# Designing a minibinder against HslV

The target was the ATP-dependent protease subunit HslV from Thermodesulfovibrio yellowstonii.

Target sequence: MDFHGTTVLCVKRNDSVIIASDGQVTMGNTVLKHNAKKIRKLYNGQVLTGFAGSTADAFTLFERFEGKLETYKGNLLRAAVELAKDWRTDKILRRLEALLIVADKEHILIISGNGDVIEPEDQVAAIGSGGPFAFAAAKALYDNTELPAKEIAIKAMEIASKICIYTNNIIITEELS

Starting binder: GVEELVEYAIDFVEENSYLDEEISEEFLERIEMYVEVYEESVEEEDEDAEYYEDELITYLYYVIEYVEEMLAQQ

This is the structural model for those sequences.
């Protein structure tokens, strides 16, 4: 699945979890509203979520995942598995093509419309068209520097923006600390 | 009725599509999909028809609010 114009990166280091995305500015210097963002904090600010796919679908997926978090009392893995099940079977959701990164202080997970829930082996995950570039840069910084998660995420996204024509250099972040 | 809200949302997106043509096309495609799912549920007398109506209405208000925010930031 190719999600042009979207790059999302999540980095967890020490007690910090950061999620970053590119390209959410509309109408020049317009500040984006929360419902337009491709990254959000859910579950009273305890869960970071990032989205790659059609912007029109982001609200639906964030709303459904927040519903699962509420139902399963913040259990990230259980909420992710239950969303993945619905994504395969719900008449609305099964038509949506997207990827989600979701994270709390313990886990980073990737959820797809194919019903997959993947926990990467690294403390770094990325999705979207510039994802491989952001991942590689973040992994190199993670393994070779003492930078905190936020600096790793920003520097990796900046590198991705210089390599990938679909990744812009306007970087928006959310964090757990 | 829900049919009147659908028509309003479509017209509102179309009237303001100059603000962001890409998102406007995406919204219109998704409204059509939500309507299709709802209408099929009614035709088939699906016990979940009210659920799909609620999902459609919720999505329509989200779309309207999104476009209103774009206008406010003009």

Nothing here was measured, and all structures and effects on binding are computational predictions.

## The binder's Arg30

The first candidate carried Leu19Gln + Arg30Gln. The binder's Leu19 only grazed the target's Met27, while Arg30 lay against the target's Leu96 and Asp57, forming a salt bridge with the latter. The pair was expected to reduce affinity sharply. Gln19 made no steady contact, and Gln30 touched the target's Ala56 and hydrogen-bonded to Asp57. A neutral amide cannot replace a charge pair, which may explain the loss.

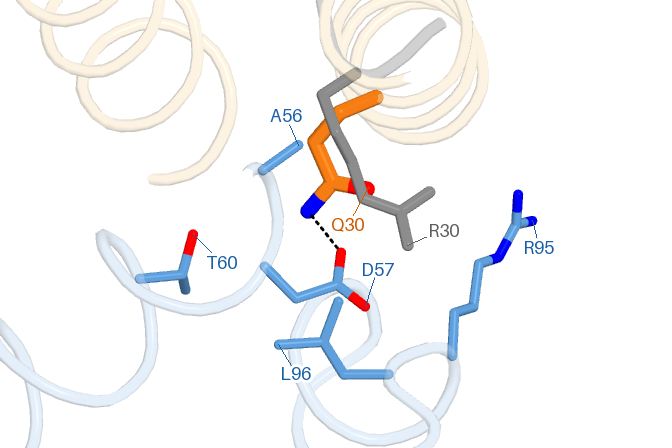
Arg30Gln near the target's Ala56, Asp57 and Leu96, with the old side chain gray, the new one orange and target residues blue. These views use one predicted model apiece and draw its polar contacts as dashes; the text follows the consensus of the predictions, so the two can differ.

Arg30Gln + Tyr52Leu again changed that arginine, along with a third-helix tyrosine resting on the target's Lys91 and Ile92. This was expected to reduce affinity. Leu52 kept both partners, but Gln30 again offered only a hydrogen bond, making the missing salt bridge the common suspect. The starting design remained the current lead.

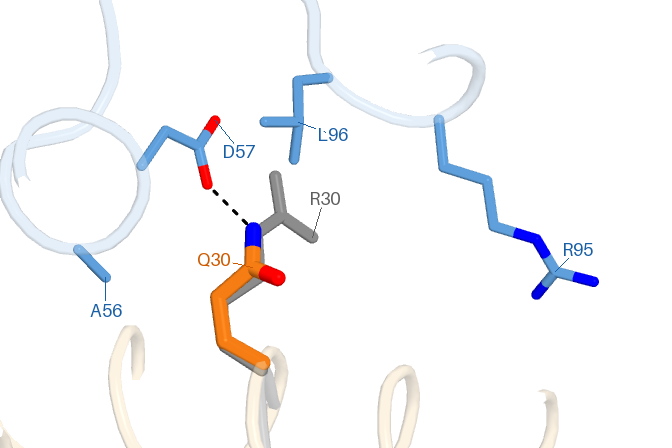
Arg30Gln beside the target's Asp57, Arg95 and Leu96.

## The third helix and the rim

Next came Glu55Thr + Gln73Asp. The binder's Glu55 paired with the target's Arg64 and touched Ile92, while Gln73 brushed target residues Thr30, Val31 and Lys33. An enhancement in affinity was expected, and this became the current lead. The new threonine still touched Ile92, Asp73 had no steady partner, and the binder's Tyr52 gained a hydrogen bond to the target's Lys91 backbone. The salt bridge was apparently dispensable, perhaps because a compact, neutral side chain sits better beside Ile92.

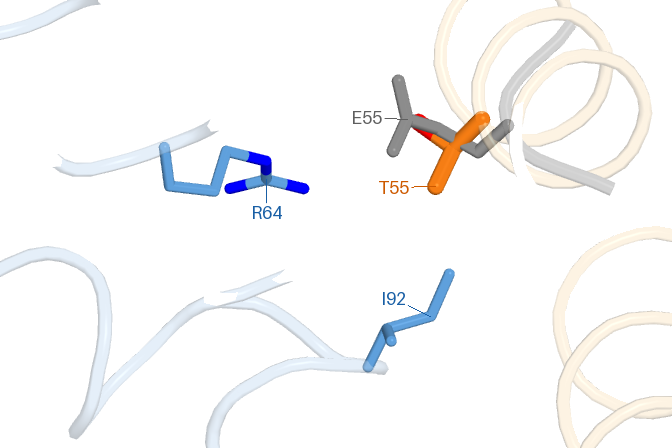
Glu55Thr with the target's Arg64 and Ile92.

In Glu22Tyr + Tyr66Val, the binder's Glu22 had no regular partner, whereas Tyr66 lay on the target's Asn35 and Ala36. Affinity was expected to fall. Tyr22 reached the target's His4, but the shorter Val66 lost touch with the surface, possibly the costlier change.

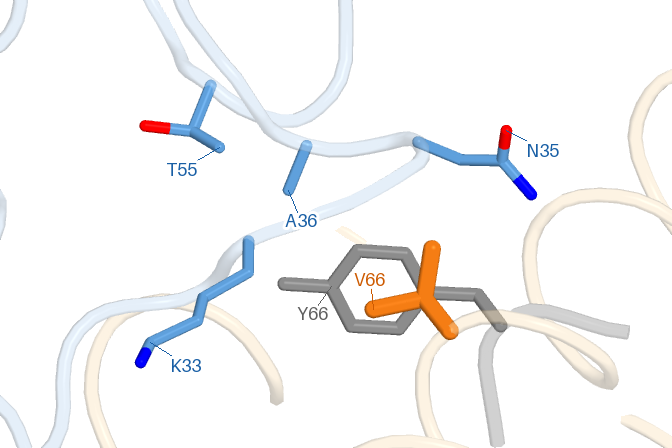
Tyr66Val near the target's Asn35 and Ala36.

Both mutations reappeared in Glu22Tyr + Tyr51Lys + Tyr61Glu + Tyr66Val. The binder's Tyr51 hydrogen-bonded to the target's Arg64 and Asp90, and Tyr61 made no lasting contact. This set was expected to enhance affinity, and all four mutations entered the current lead. Lys51 formed a salt bridge with Asp90, and the binder's Thr55 gained a hydrogen bond to Arg64. Tyr22 and Glu61 stayed free, while Val66 skimmed the target's Leu32. Comparison with the preceding candidate credits Tyr51Lys and Tyr61Glu jointly, with the new charge pair the likelier cause.

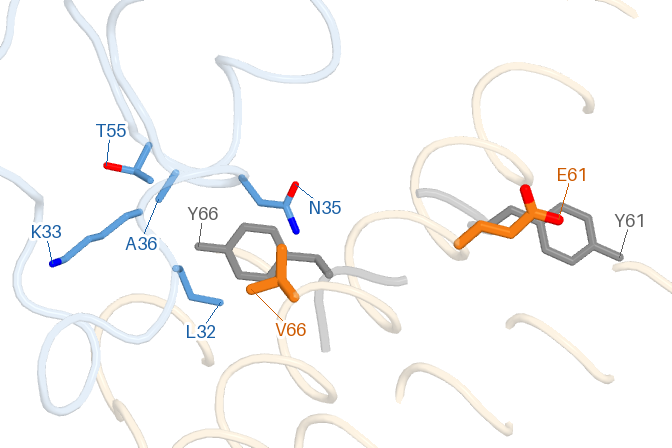
Tyr66Val and Tyr61Glu, shown with the target's Leu32, Asn35 and Ala36.

Tyr59Ala + Val66Phe altered that lightly engaged valine and a binder tyrosine that hydrogen-bonded to the target's Ala56 backbone. A large reduction in affinity was expected. Phe66 found the target's His34, Lys37 and Thr55, but Ala59 scarcely reached its Thr60, and the binder's Arg30 lost a hydrogen bond to the target's Ser54. New packing at the rim probably could not repay the loss of a central tyrosine.

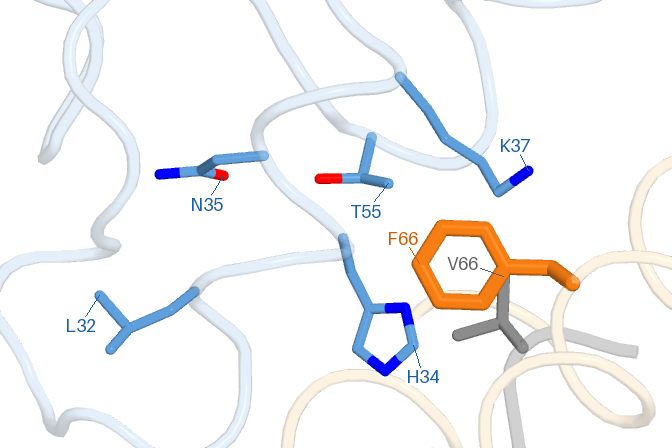
Val66Phe among the target's His34, Lys37 and Thr55.

## The face of the second helix

The following candidate was Met33Trp + Tyr34Leu + Tyr52Lys + Glu69Ser. The binder's Met33 rested on the target's Arg95, Tyr34 hydrogen-bonded to its Thr60 and touched Ile92, Tyr52 held its Lys91 and Ile92, and Glu69 was unengaged. Together these were expected to reduce affinity greatly. No reliable binding mode emerged, so the cause is uncertain, though much of the packing around Ile92 had been altered at once.

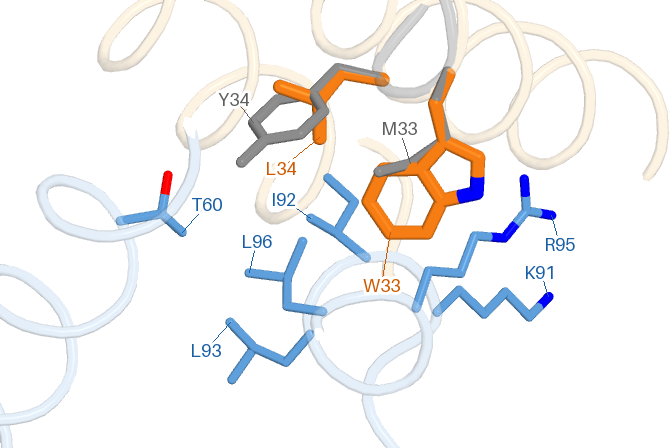
Met33Trp and Tyr34Leu laid onto the earlier design's pose, near the target's Thr60, Ile92 and Arg95.

Glu26Asp + Tyr34Leu changed the same tyrosine and shortened a binder glutamate that hydrogen-bonded to the target's Ser54. The expected result was a steep drop in affinity. Asp26 kept its bond and Leu34 still touched Ile92, but the link to Thr60 vanished, as did hydrogen bonds from the binder's Arg30, Tyr52 and Thr55. The tyrosine hydroxyl or the glutamate's reach may help align the whole interface.

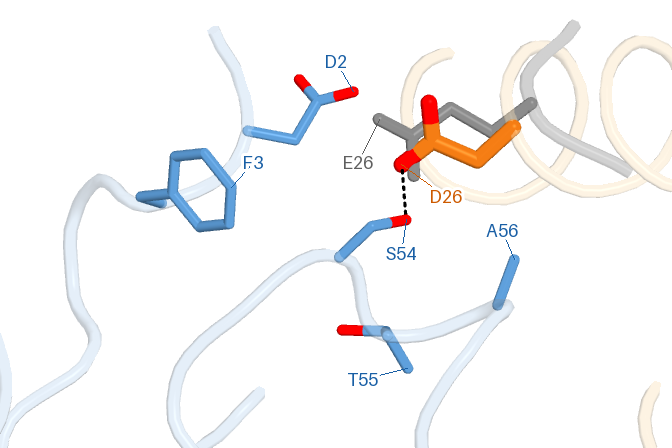
Glu26Asp beside the target's Ser54, Thr55 and Ala56.

Before Ile23Phe + Met70Val, the binder's Ile23 nestled against the target's Met27, Thr55 and Ala56, and Met70 touched its Leu32. These mutations were expected to reduce affinity markedly. Phe23 traded Ala56 for the target's Thr26, Val70 moved to its Met27 and Thr30, and the binder's Arg30 lost its Ser54 bond. The bulky ring may have displaced this end of the binder.

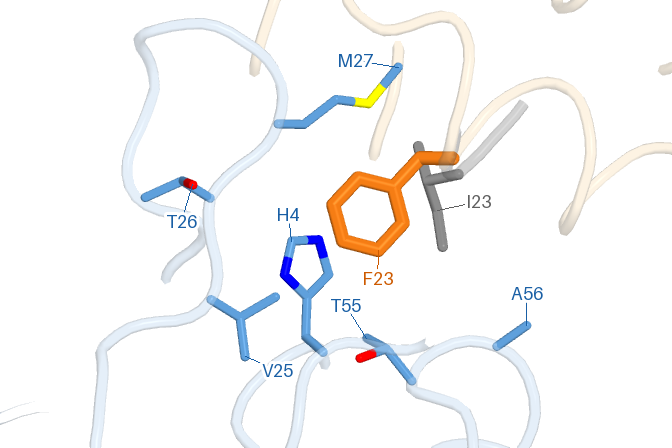
Ile23Phe with the target's Thr26, Met27, Thr55 and Ala56.

Phe27Ala + Val37Gln replaced the binder's phenylalanine over the target's Ala56 and its valine against the target's Lys91 and Ile92. Affinity was expected to suffer heavily. The complex could not be modelled with confidence, plausibly because hydrophobic packing had been weakened at both patches.

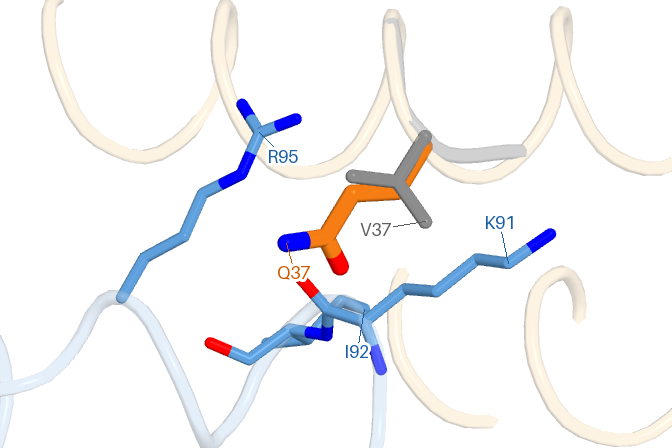
Val37Gln laid onto the earlier design's pose, beside the target's Lys91, Ile92 and Arg95.

## Polar contacts along the third helix

Tyr59Phe + Asp73Asn removed the binder hydroxyl bonded to the target's Ala56 backbone and neutralized an aspartate that brushed its Thr30 and Val31. This was expected to reduce affinity. The phenylalanine rested on Ala56, Asn73 was free, and the binder's Arg30 lost its Ser54 bond. With the alanine result, this suggested that both ring and hydroxyl matter, although neither was tested alone.

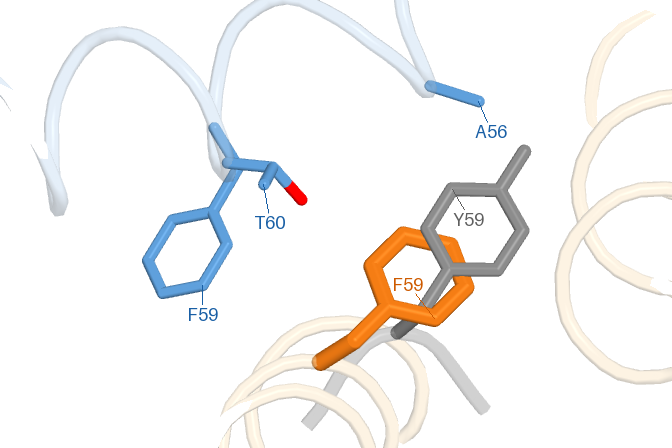
Tyr59Phe near the target's Ala56, Phe59 and Thr60.

Another candidate combined Lys51Asn + Glu65Asp + Val66Ile + Asp73Leu. Of these binder residues, only Lys51 had a firm partner, the target's Asp90. Expected affinity fell substantially. Ile66 picked up the target's Asn35 and Ala36 and Leu73 grazed its Val31, but Asn51 and Asp65 held nothing steadily. The binder's Arg30, Tyr52 and Thr55 also lost hydrogen bonds. Losing the Asp90 salt bridge seemed the most likely cause.

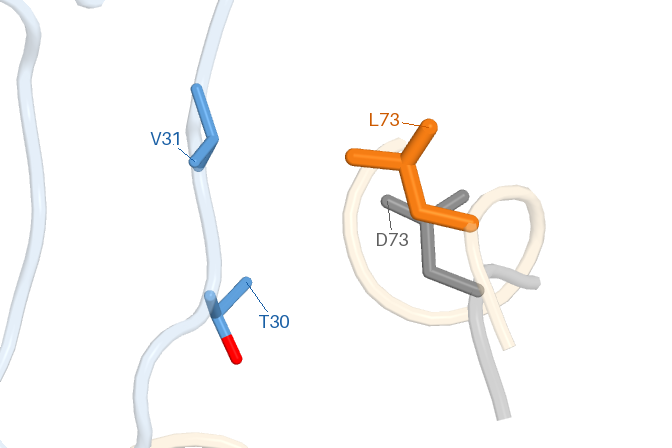
Asp73Leu with the target's Thr30 and Val31.

## Around the binder's position 23

Ile23Leu + Thr58Leu involved the binder isoleucine on the target's Met27, Thr55 and Ala56, and a threonine touching the target's Phe59. The combination was expected to enhance affinity and became the current lead. Leu23 kept only Thr55, Leu58 spanned the target's Phe59 and Glu63, and the binder's Glu69 gained a hydrogen bond to the target's His34 backbone. Better coverage of the aromatic ring may have helped, as may leucine's preference for helices.

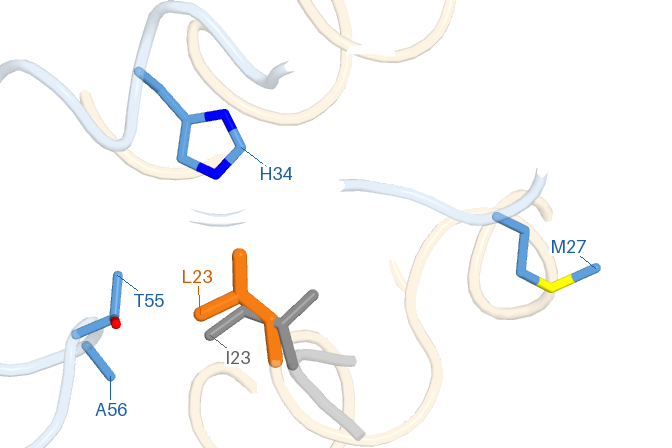
Ile23Leu near the target's Met27, Thr55 and Ala56.

Leu23Ile + Glu65Pro reverted the binder residue on the target's Thr55 and replaced an unengaged third-helix glutamate. It was expected to reduce affinity severely. Ile23 merely skimmed the target's Met27, Pro65 had no partner, and the binder's Leu58 came off the target's Phe59 and Glu63. Since earlier leads had tolerated isoleucine, a helix distorted by proline was the likelier explanation.

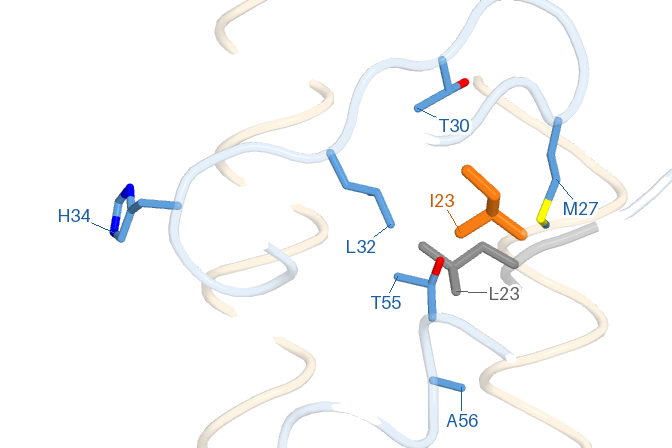
Leu23Ile with the target's Met27, Thr55 and Ala56.

Asp20Thr + Leu23Ser + Glu26Asn + Asp73Asn changed the binder's contacts with the target's Thr55 (Leu23) and Ser54 (Glu26), plus aspartates lightly touching its Gln24 (Asp20) and Thr30, Val31 and Lys33 (Asp73). A major loss of affinity was expected. Thr20 and Ser23 made no steady contacts, and both asparagines only brushed the target. Losing neighboring packing and hydrogen bonding probably loosened this end.

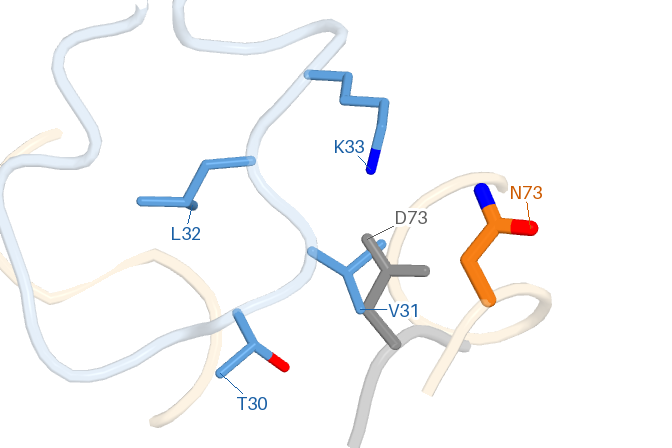
Asp73Asn beside the target's Thr30, Val31 and Lys33.

## The complete interface

The best design overall carried Glu22Tyr + Ile23Leu + Tyr51Lys + Glu55Thr + Thr58Leu + Tyr61Glu + Tyr66Val + Gln73Asp. It was expected to enhance affinity greatly over the start, and its interface was modelled with confidence.

Final binder: GVEELVEYAIDFVEENSYLDEYLSEEFLERIEMYVEVYEESVEEEDEDAEKYEDTLILYLEYVIEVVEEMLADQ

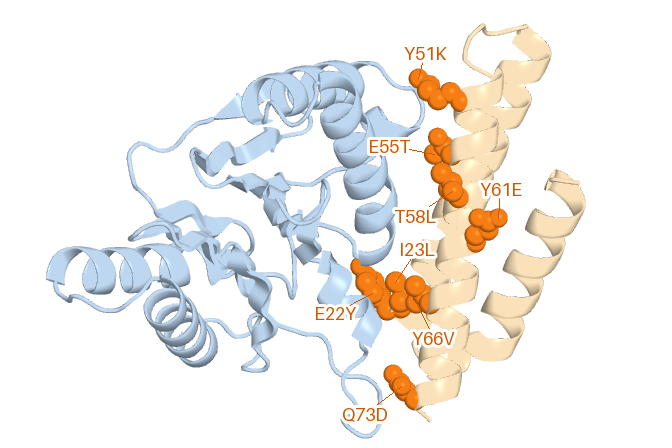
The final complex, with the target pale blue, the binder pale orange and side chains that differ from the start as orange spheres.

Although no mutation was tested alone, the predictions favored a consistent pattern. Around the target's Ser54 to Asp57, they favored a binder with leucine at 23, glutamate at 26, an aromatic ring at 27 and arginine at 30 for the salt bridge. Binder tyrosines at 34 and 59 supplied hydrogen bonds to the target's Thr60 and Ala56 backbone.

The target's Lys91 and Ile92 patch was best covered by the binder's Met33, Val37, Tyr52 and compact Thr55. Nearby, the predictions favored binder Lys51 opposite the target's Asp90, despite the adjacent positive Arg64, and binder Leu58 over the target's Phe59.

They disfavored neutralizing binder positions 30 or 51, stripping those tyrosine hydroxyls, putting a bulky or small polar residue at 23, inserting proline into the third helix, and trading central contacts for packing at the rim.